Substitutions in a minibinder against a PAS domain S-box-containing protein

The target is a PAS domain S-box-containing protein from Catenuloplanes indicus.

Target sequence: MAAAVMLPAGLSGADAETWLHEAPFGLLAQDDAADPRFVYANRTAQWLFGYDREEFTGLPSRLSAAAADRTARAEFLESVRRNGFVRGYRGLRVTREGRPFWTEDVTVWNLEAGQAALIPRWTDA

Starting binder: MTEEEKEKLENKYLKLFIELMGLYLQALLEGKITEEEFERVMKVMGKALEILEKGDEEEMKEFIKKMKEAIREVKEKYFNQ

Modelled complex:
């Protein structure tokens, strides 16, 4: 849906071309430890959450969810572990600097040793 | 196409999409492809996601064929299947 693709405010033609050549979704992966940690974040996710690759790697993934949402998120991820994958998830997330935002229509699925999330849209909180 | 048939097609499409994404991500994490190669894959998969969001039956059916072939090739090349 073209209306769901967002360009950051102030993009010029050159900046827009760079943006269009990057993936138009966030992609995250976490391990299957008791307190799962991120093992991968694509460039879009890095920009969206405000962490670079080094900062993301090893970060407890629960810290990227707003504190009030962490219990609901944990229950959701457990349901994904049982059922294989779920689409349509909406989560209240938080950037490195503490700014809340929504991830919309997220698909989460099981990896061999962890889980991955694909974030096609996000909105301000 | 009925609403039920559309949902079934979209679910089939999404399952192939996440399988293919998972294979490429696993290859990256195992060091079998570079981050630069993975970023090129991500651009192609972005197009695949646009096709799903648009919901066009013919485009989805065509890209399903491409994803099935890519899954076979990735498994053969990186996972010895």
């Amino acid at each position: 849906m073209a209306a769901a693709v967002m360009l950051p405010a102030g993009l010029s033609g050159a900046d827009a071309e760079t943006w269009l050549h990057e993936a138009p979704f966030g992609l995250l992966a976490q391990d299957d430890a008791a307190d799962p940690r991120f093992v991968y974040a694509n460039r879009t996710a890095q920009w969206l959450f405000g962490y670079d690759r080094e900062e993301f790697t090893g970060l407890p993934s629960r810290l990227s969810a707003a504190a009030a949402d962490r219990t609901a998120r944990a229950e959701f991820l457990e349901s994904v572990r049982r059922n294989g994958f779920v689409r349509g998830y909406r989560g209240l997330r938080v950037t490195r600097e503490g700014r809340p935002f929504w991830t919309e229509d997220v698909t989460v699925w099981n990896l061999e040793a962890g889980q991955a999330a694909l974030i096609p849209r996000w909105t301000d909180a | 196409m009925t609403e039920e048939e559309k949902e079934k097609l979209e679910n089939k499409y999404l399952k192939l999409f996440i399988e293919l994404m998972g294979l490429y991500l696993q290859a990256l994490l195992e060091g079998k492809i570079t981050e630069e190669e993975f970023e090129r894959v991500m651009k192609v998969m972005g197009k695949a996601l646009e096709i799903l969001e648009k919901g066009d039956e013919e485009e989805m059916k065509e890209f399903i064929k491409k994803m099935k072939e890519a899954i076979r090739e990735v498994k053969e090349k990186y996972f010895n299947q």

All structures and effects on binding described here come from computation rather than experiment.

Step 1. Ile18→Phe and Met21→Leu, both in binder helix 1, are predicted to stabilize the complex. Ile18 rests on target Phe85 and Trp109; in a shifted pose, Phe18 meets target Thr107, Trp109 and Leu118 and hydrogen-bonds to Trp109 through its backbone. Position 21 moves from target Phe25 and Leu27 to Trp109. Better nonpolar packing around that tryptophan may explain the gain, and both substitutions are kept in the parent, the best design so far.

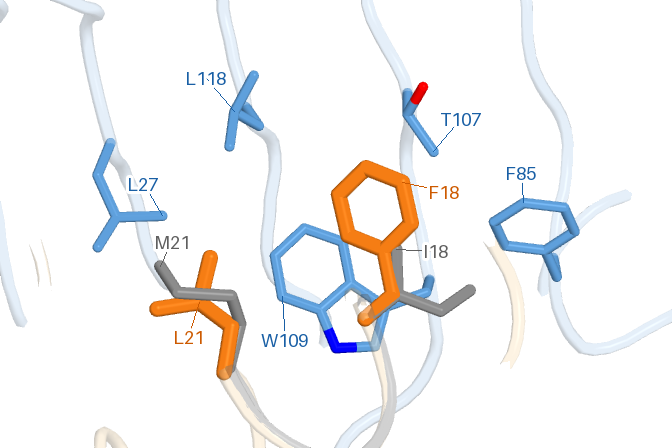
Ile18→Phe and Met21→Leu (old side chains gray, new orange) with target Leu27, Phe85, Thr107, Trp109 and Leu118 (blue), the old binder superposed on the new pose. Dashes in these pictures mark polar contacts in a single prediction; the text follows the consensus of the predictions, so the two can differ.

Step 2. Gly22→Val in helix 1 and Gly46→Trp in helix 2 are predicted to be very harmful. Gly22 grazes target Trp109 and Leu111, and Gly46 grazes target Trp19, Ala23 and Phe25. There may be too little room for bulky side chains, but the variant cannot be placed reliably on the target, so the cause is uncertain. The parent stays.

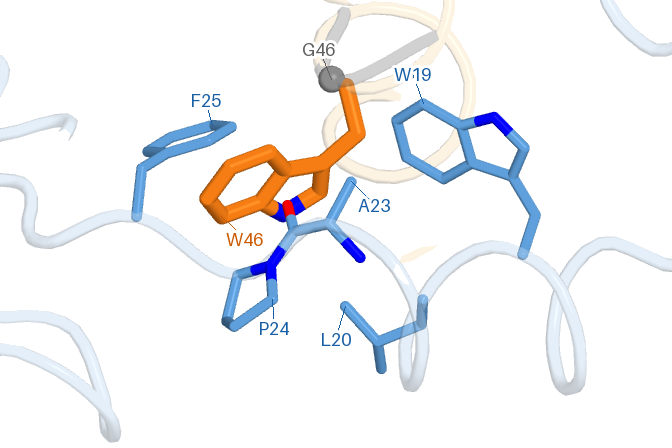
Gly46→Trp, superposed on the parent's pose, with target Trp19, Ala23 and Phe25.

Step 3. With Met42→Glu and Lys43→Arg in helix 2, the design ranks far higher. Met42 lies against target Phe25 and Leu27; Glu42 keeps the Leu27 contact and hydrogen-bonds to target Tyr40 and Asn42. Binder position 43 retains target Trp19 and Leu20 but leaves Ala16, and binder Asn11 loses its hydrogen bond to target Arg87. Glutamate plausibly suits this partly polar patch by pairing a short carbon chain with hydrogen-bond acceptors, although its effect is not isolated. Both substitutions are carried forward.

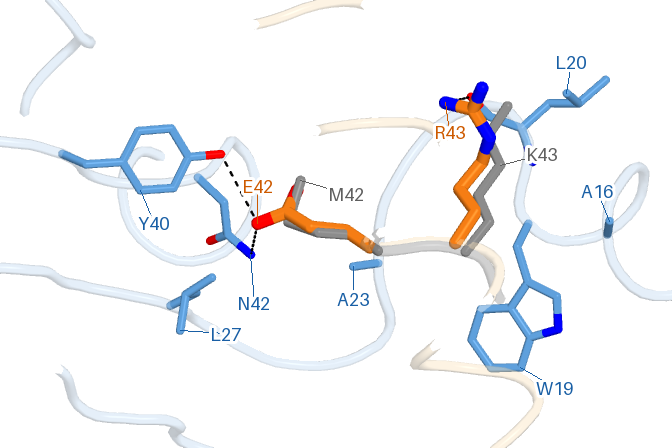
Met42→Glu and Lys43→Arg with target Trp19, Leu20, Leu27, Tyr40 and Asn42.

Step 4. For Tyr24→Arg and Gln26→Glu in helix 1, the predicted effect is strongly negative. Tyr24 has no persistent partner, while Arg24 skims target Gly13, Ala16, Glu17 and Leu20. Position 26 goes from light contact to packing against target Leu111 and Glu112, with hydrogen bonds to the backbone of Glu112 and Ala113. These contacts belong to a different pose, so they do not simply add to the parent's interface. Neither substitution is kept.

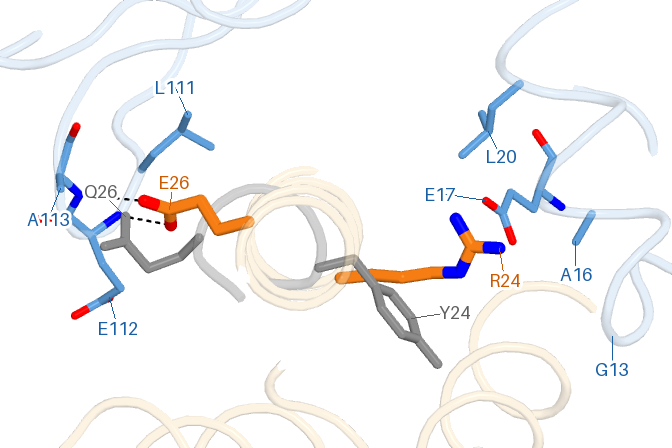
Tyr24→Arg and Gln26→Glu with target Glu17, Leu20, Leu111, Glu112 and Ala113.

Step 5. Val41→Phe in helix 2 and Ala70→Gly in helix 3 leave the ranking about the same. Their respective contacts with target Leu7 and Pro8 loosen. Binder Gln26 gains target Glu112, but binder Phe18 loses its hydrogen bond, and binder Glu42 loses target Leu27 and its bond to Tyr40. The contacts do not explain why this costs so little. The parent is retained.

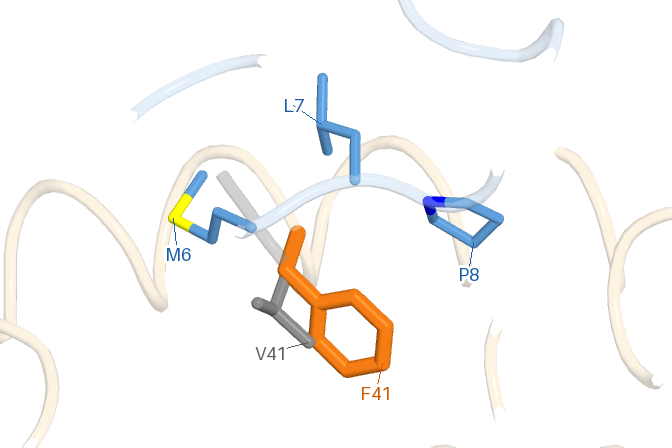
Val41→Phe beside target Met6, Leu7 and Pro8.

Step 6. Gly22→Ala in helix 1 and Glu35→Leu in helix 2 are predicted to be harmless, with no clear gain. Ala22 turns a glancing contact with target Trp109 into packing, while Leu35 stays against target Arg53 without the glutamate's salt bridge. Binder Leu14 and Leu25 lose target Arg87 and Tyr40, respectively. Gains and losses may cancel, and the parent is unchanged.

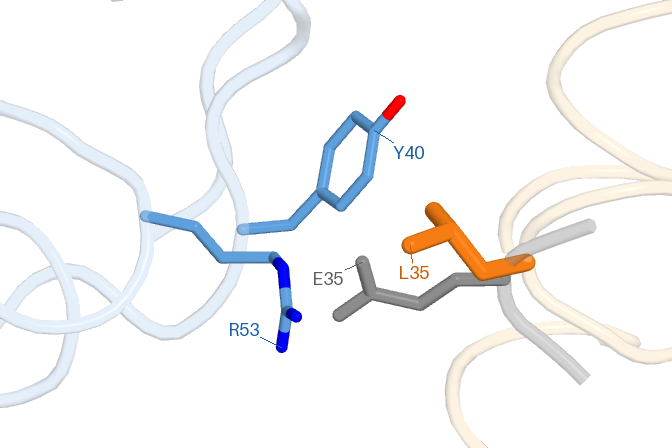
Glu35→Leu with target Tyr40 and Arg53.

Step 7. Leu29→Val in helix 1 and Glu35→Lys in helix 2 are predicted to destabilize the complex. Position 29 still touches target Val39, but Lys35 replaces the salt bridge to target Arg53 with a nearby positive charge. Since uncharged leucine is tolerated in step 6, repulsion is a likelier cause than loss of the bridge alone, though the shorter valine may contribute. The pair is dropped.

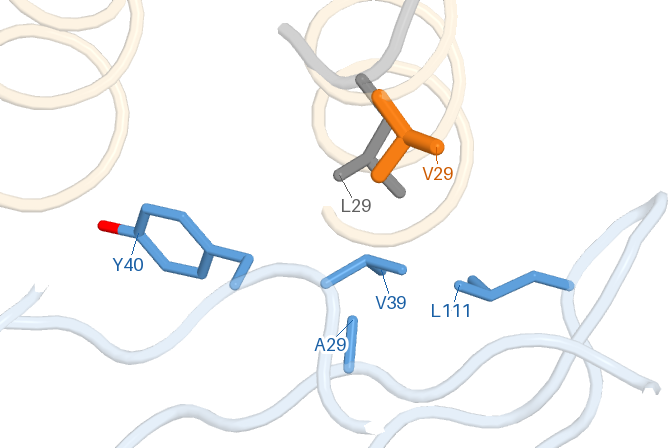
Leu29→Val with target Ala29, Val39, Tyr40 and Leu111.

Step 8. The predicted effect of Asn11→Ser in helix 1 and Glu73→Leu in helix 3 is neutral. Asn11 only brushes target Arg87, as Glu73 does target Ala2 to Ala4, and neither replacement holds a contact. Such marginal interactions appear dispensable. The parent stays.

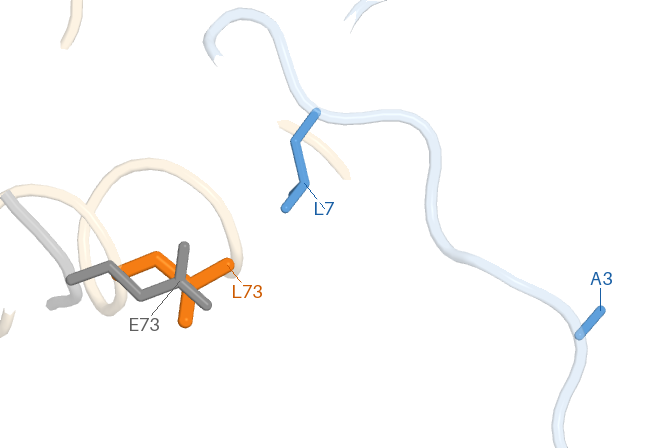
Glu73→Leu with target Ala3 and Leu7.

Step 9. With Phe38→Glu in helix 2 and Glu73→Asp in helix 3, the design ranks far lower. Phe38 sits against target Leu27 and Tyr40, whereas Glu38 lies by target Gly13 and Ala16 in a different pose. Asp73 loses a faint contact, as the tolerated Leu73 does. The likelier cause is therefore the exchange of an aromatic ring for a charge on a largely nonpolar patch. Both are discarded.

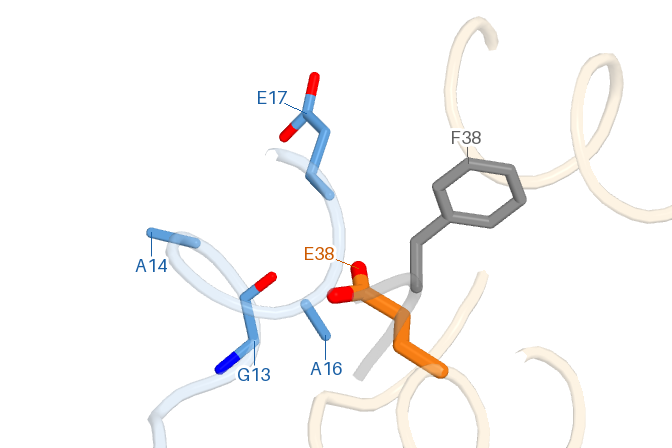
Phe38→Glu with target Gly13 and Ala16, the old binder superposed on the new pose.

Step 10. Met45→Ile and Glu50→Gln, both in helix 2, are predicted to be harmful. Ile45 packs against target Phe25, which methionine only grazes, and the previously free position 50 now brushes target Glu22. Binder Lys77 also gains target Met6. These added contacts do not account for the decline, and the parent is retained.

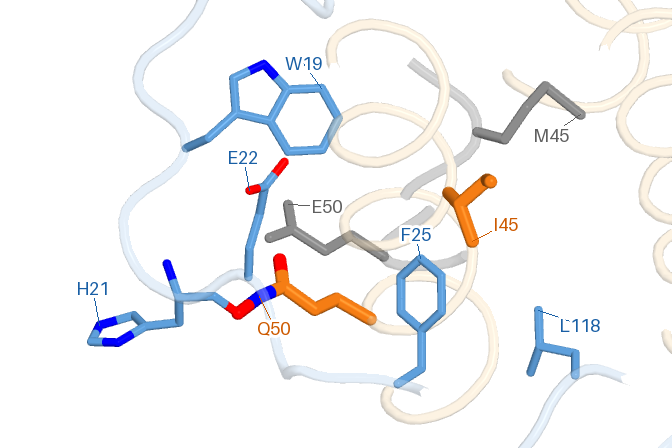
Met45→Ile and Glu50→Gln with target Trp19, Glu22, Phe25 and Leu118.

Step 11. Glu37→Gln and Glu39→Arg in helix 2 rank about level with the parent. Position 37 gives up a faint contact with target Val5. Arg39 packs against target Arg43, replacing a salt bridge with like charges. In contrast to step 7, the reversal is tolerated, perhaps because two arginines can stack and offset some repulsion. Neither is adopted.

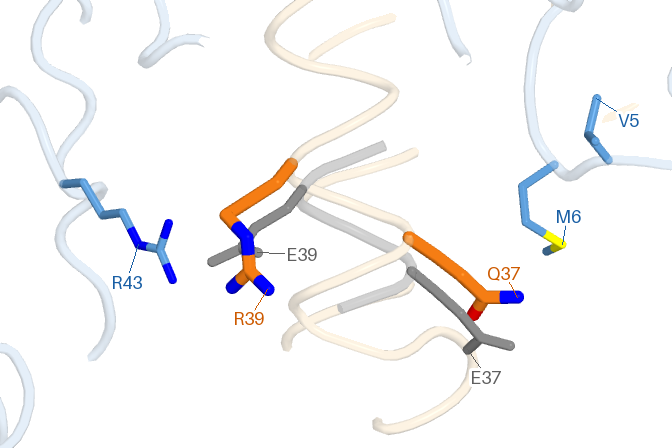
Glu37→Gln and Glu39→Arg with target Val5, Met6 and Arg43.

Step 12. Phe63→Tyr and Glu76→Lys in helix 3 are predicted to make little difference. Tyr63 loses the phenylalanine's contact with target Leu11, and position 76 has no lasting target contact in either form. This part of helix 3 seems to contribute little, and the parent stands.

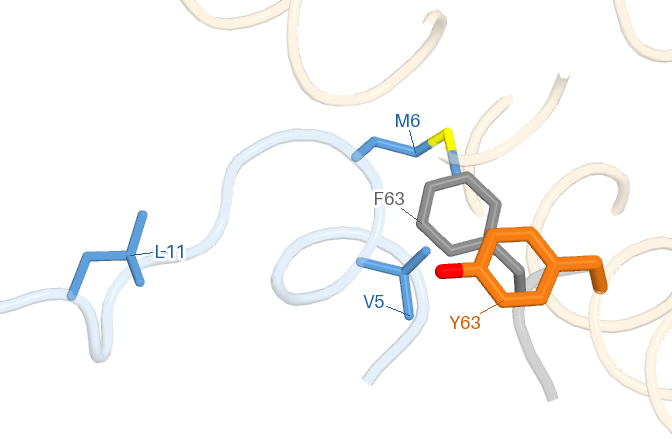
Phe63→Tyr with target Val5, Met6 and Leu11.

Step 13. Phe18→Leu in helix 1 and Met45→Phe in helix 2 have a positive predicted effect. Leu18 gives up target Leu118 but keeps Phe85, Thr107, Trp109 and the backbone hydrogen bond. Phe45 turns a light touch on target Phe25 into packing, and binder Glu53 gains a salt bridge to target Arg121. Isoleucine also reaches Phe25 in step 10, so any benefit at position 45 probably depends on ring shape or aromatic character. The two effects cannot be separated, and both substitutions enter the parent.

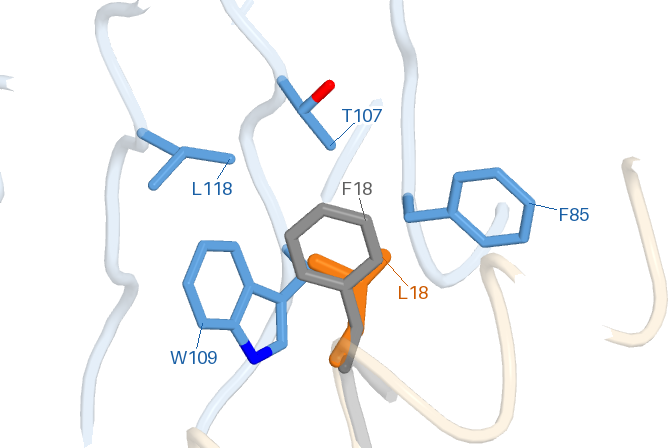
Phe18→Leu with target Phe85, Thr107, Trp109 and Leu118.

Step 14. Glu37→Gln and Leu52→Tyr in helix 2 are predicted to be neither helpful nor harmful. Position 37 trades packing against target Val5 for slight contact with Ala2 and Ala3. Tyr52 hydrogen-bonds to target Arg87, where leucine has no partner. This may be offset by binder Glu35 and Glu42 losing their packing against target Arg53 and Leu27, respectively. The parent stays.

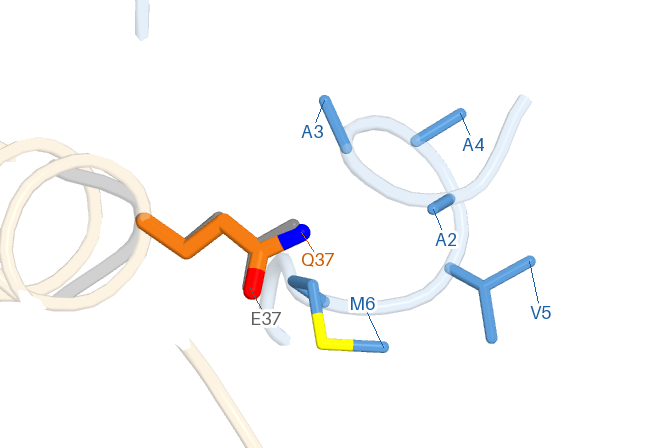
Glu37→Gln with target Ala2, Ala3 and Val5.

Step 15. With Leu14→Phe and Leu20→Tyr in helix 1, the design ranks lower. Phe14 keeps target Arg87 and adds Phe85 and Thr107, but Tyr20 loses target Leu11. The pose shifts, removing the backbone hydrogen bond of binder Leu18 and contacts with target Val5 and Leu27. The larger rings may gain local contact at the expense of overall fit. Neither is kept.

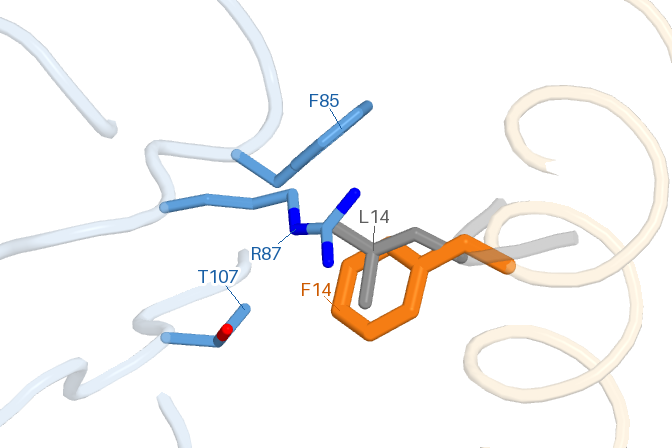
Leu14→Phe with target Phe85, Arg87 and Thr107.

Step 16. Leu20→Met and Leu21→Asn in helix 1 are predicted to destabilize the complex greatly. Met20 loses target Leu11. Asn21 keeps target Trp109 but loses Leu27, which also parts from binder Glu42. A short polar amide probably suits this hydrophobic site poorly, although position 20 may share the cost, having also changed in step 15. The parent is retained.

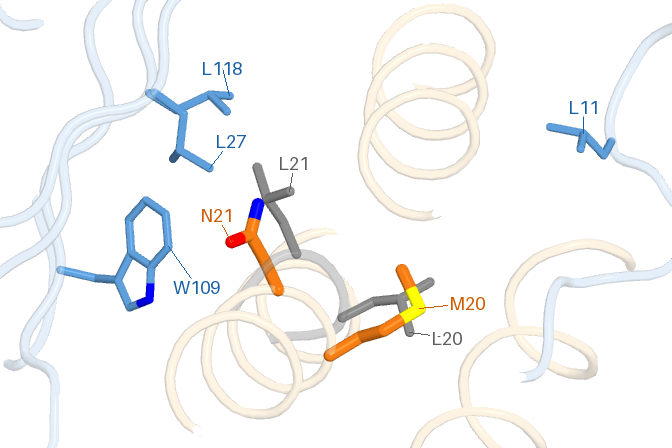
Leu20→Met and Leu21→Asn with target Leu11, Leu27, Trp109 and Leu118.

Step 17. Glu10→Lys and Leu28→Asp in helix 1 are predicted to be very harmful. Position 10 holds no target contact before or after. Leu28 rests on target Tyr40, whereas Asp28 meets target Leu7 in a shifted pose. Packing against target Leu111 and Arg53 is lost, as is the salt bridge to target Arg121. Replacing a nonpolar partner of Tyr40 with a charge is the likely cause. Both are discarded.

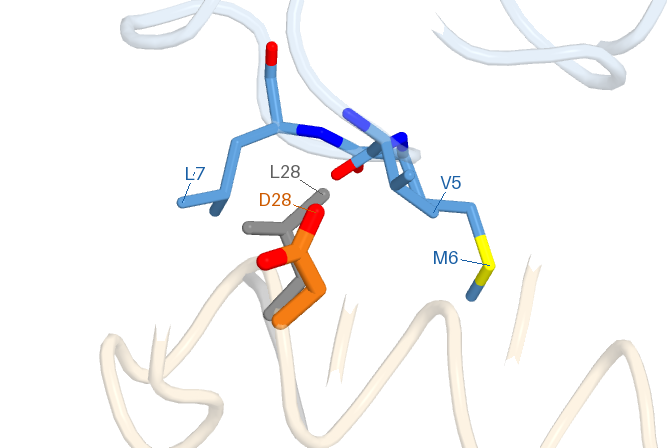
Leu28→Asp with target Val5, Met6 and Leu7, the old binder superposed on the new pose.

The best design is that of step 13, which differs from the start by Ile18→Leu, Met21→Leu, Met42→Glu, Lys43→Arg and Met45→Phe. It ranks far higher than the starting binder, and its interface is predicted with confidence.

Final binder: MTEEEKEKLENKYLKLFLELLGLYLQALLEGKITEEEFERVERVFGKALEILEKGDEEEMKEFIKKMKEAIREVKEKYFNQ

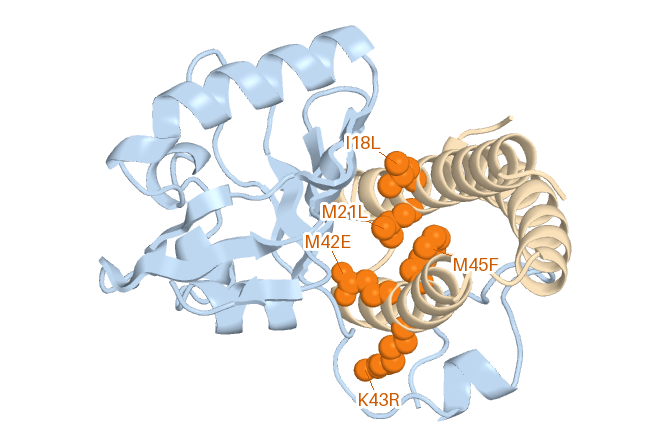
The final complex, with the target pale blue, the binder pale orange and side chains that differ from the start as orange spheres.

Against this target, the predictions favor a hydrophobic face on binder helices 1 and 2. Leucine at position 18 covers target Phe85, Thr107 and Trp109, where phenylalanine also fits, and leucine at 21 spans target Leu27 and Trp109. Binder Leu28 and Phe38 meet target Tyr40, binder Leu20 meets target Leu11, and an aromatic ring at 45 meets target Phe25. Among polar binder residues, they favor Glu42, hydrogen-bonded to target Tyr40 and Asn42, together with arginine at 43 against target Trp19. Binder position 35 can be acidic or nonpolar, and positions 11, 37, 39, 63 and 76 tolerate the changes tried.

The predictions disfavor acidic residues at binder positions 28 and 38, a small polar residue at 21, a positive charge facing target Arg53, and bulky replacements of both Gly22 and Gly46. They also disfavor the binder pairs Arg24 with Glu26 and Phe14 with Tyr20, despite their new contacts. Because every step changes two residues, each preference at a single position remains an inference.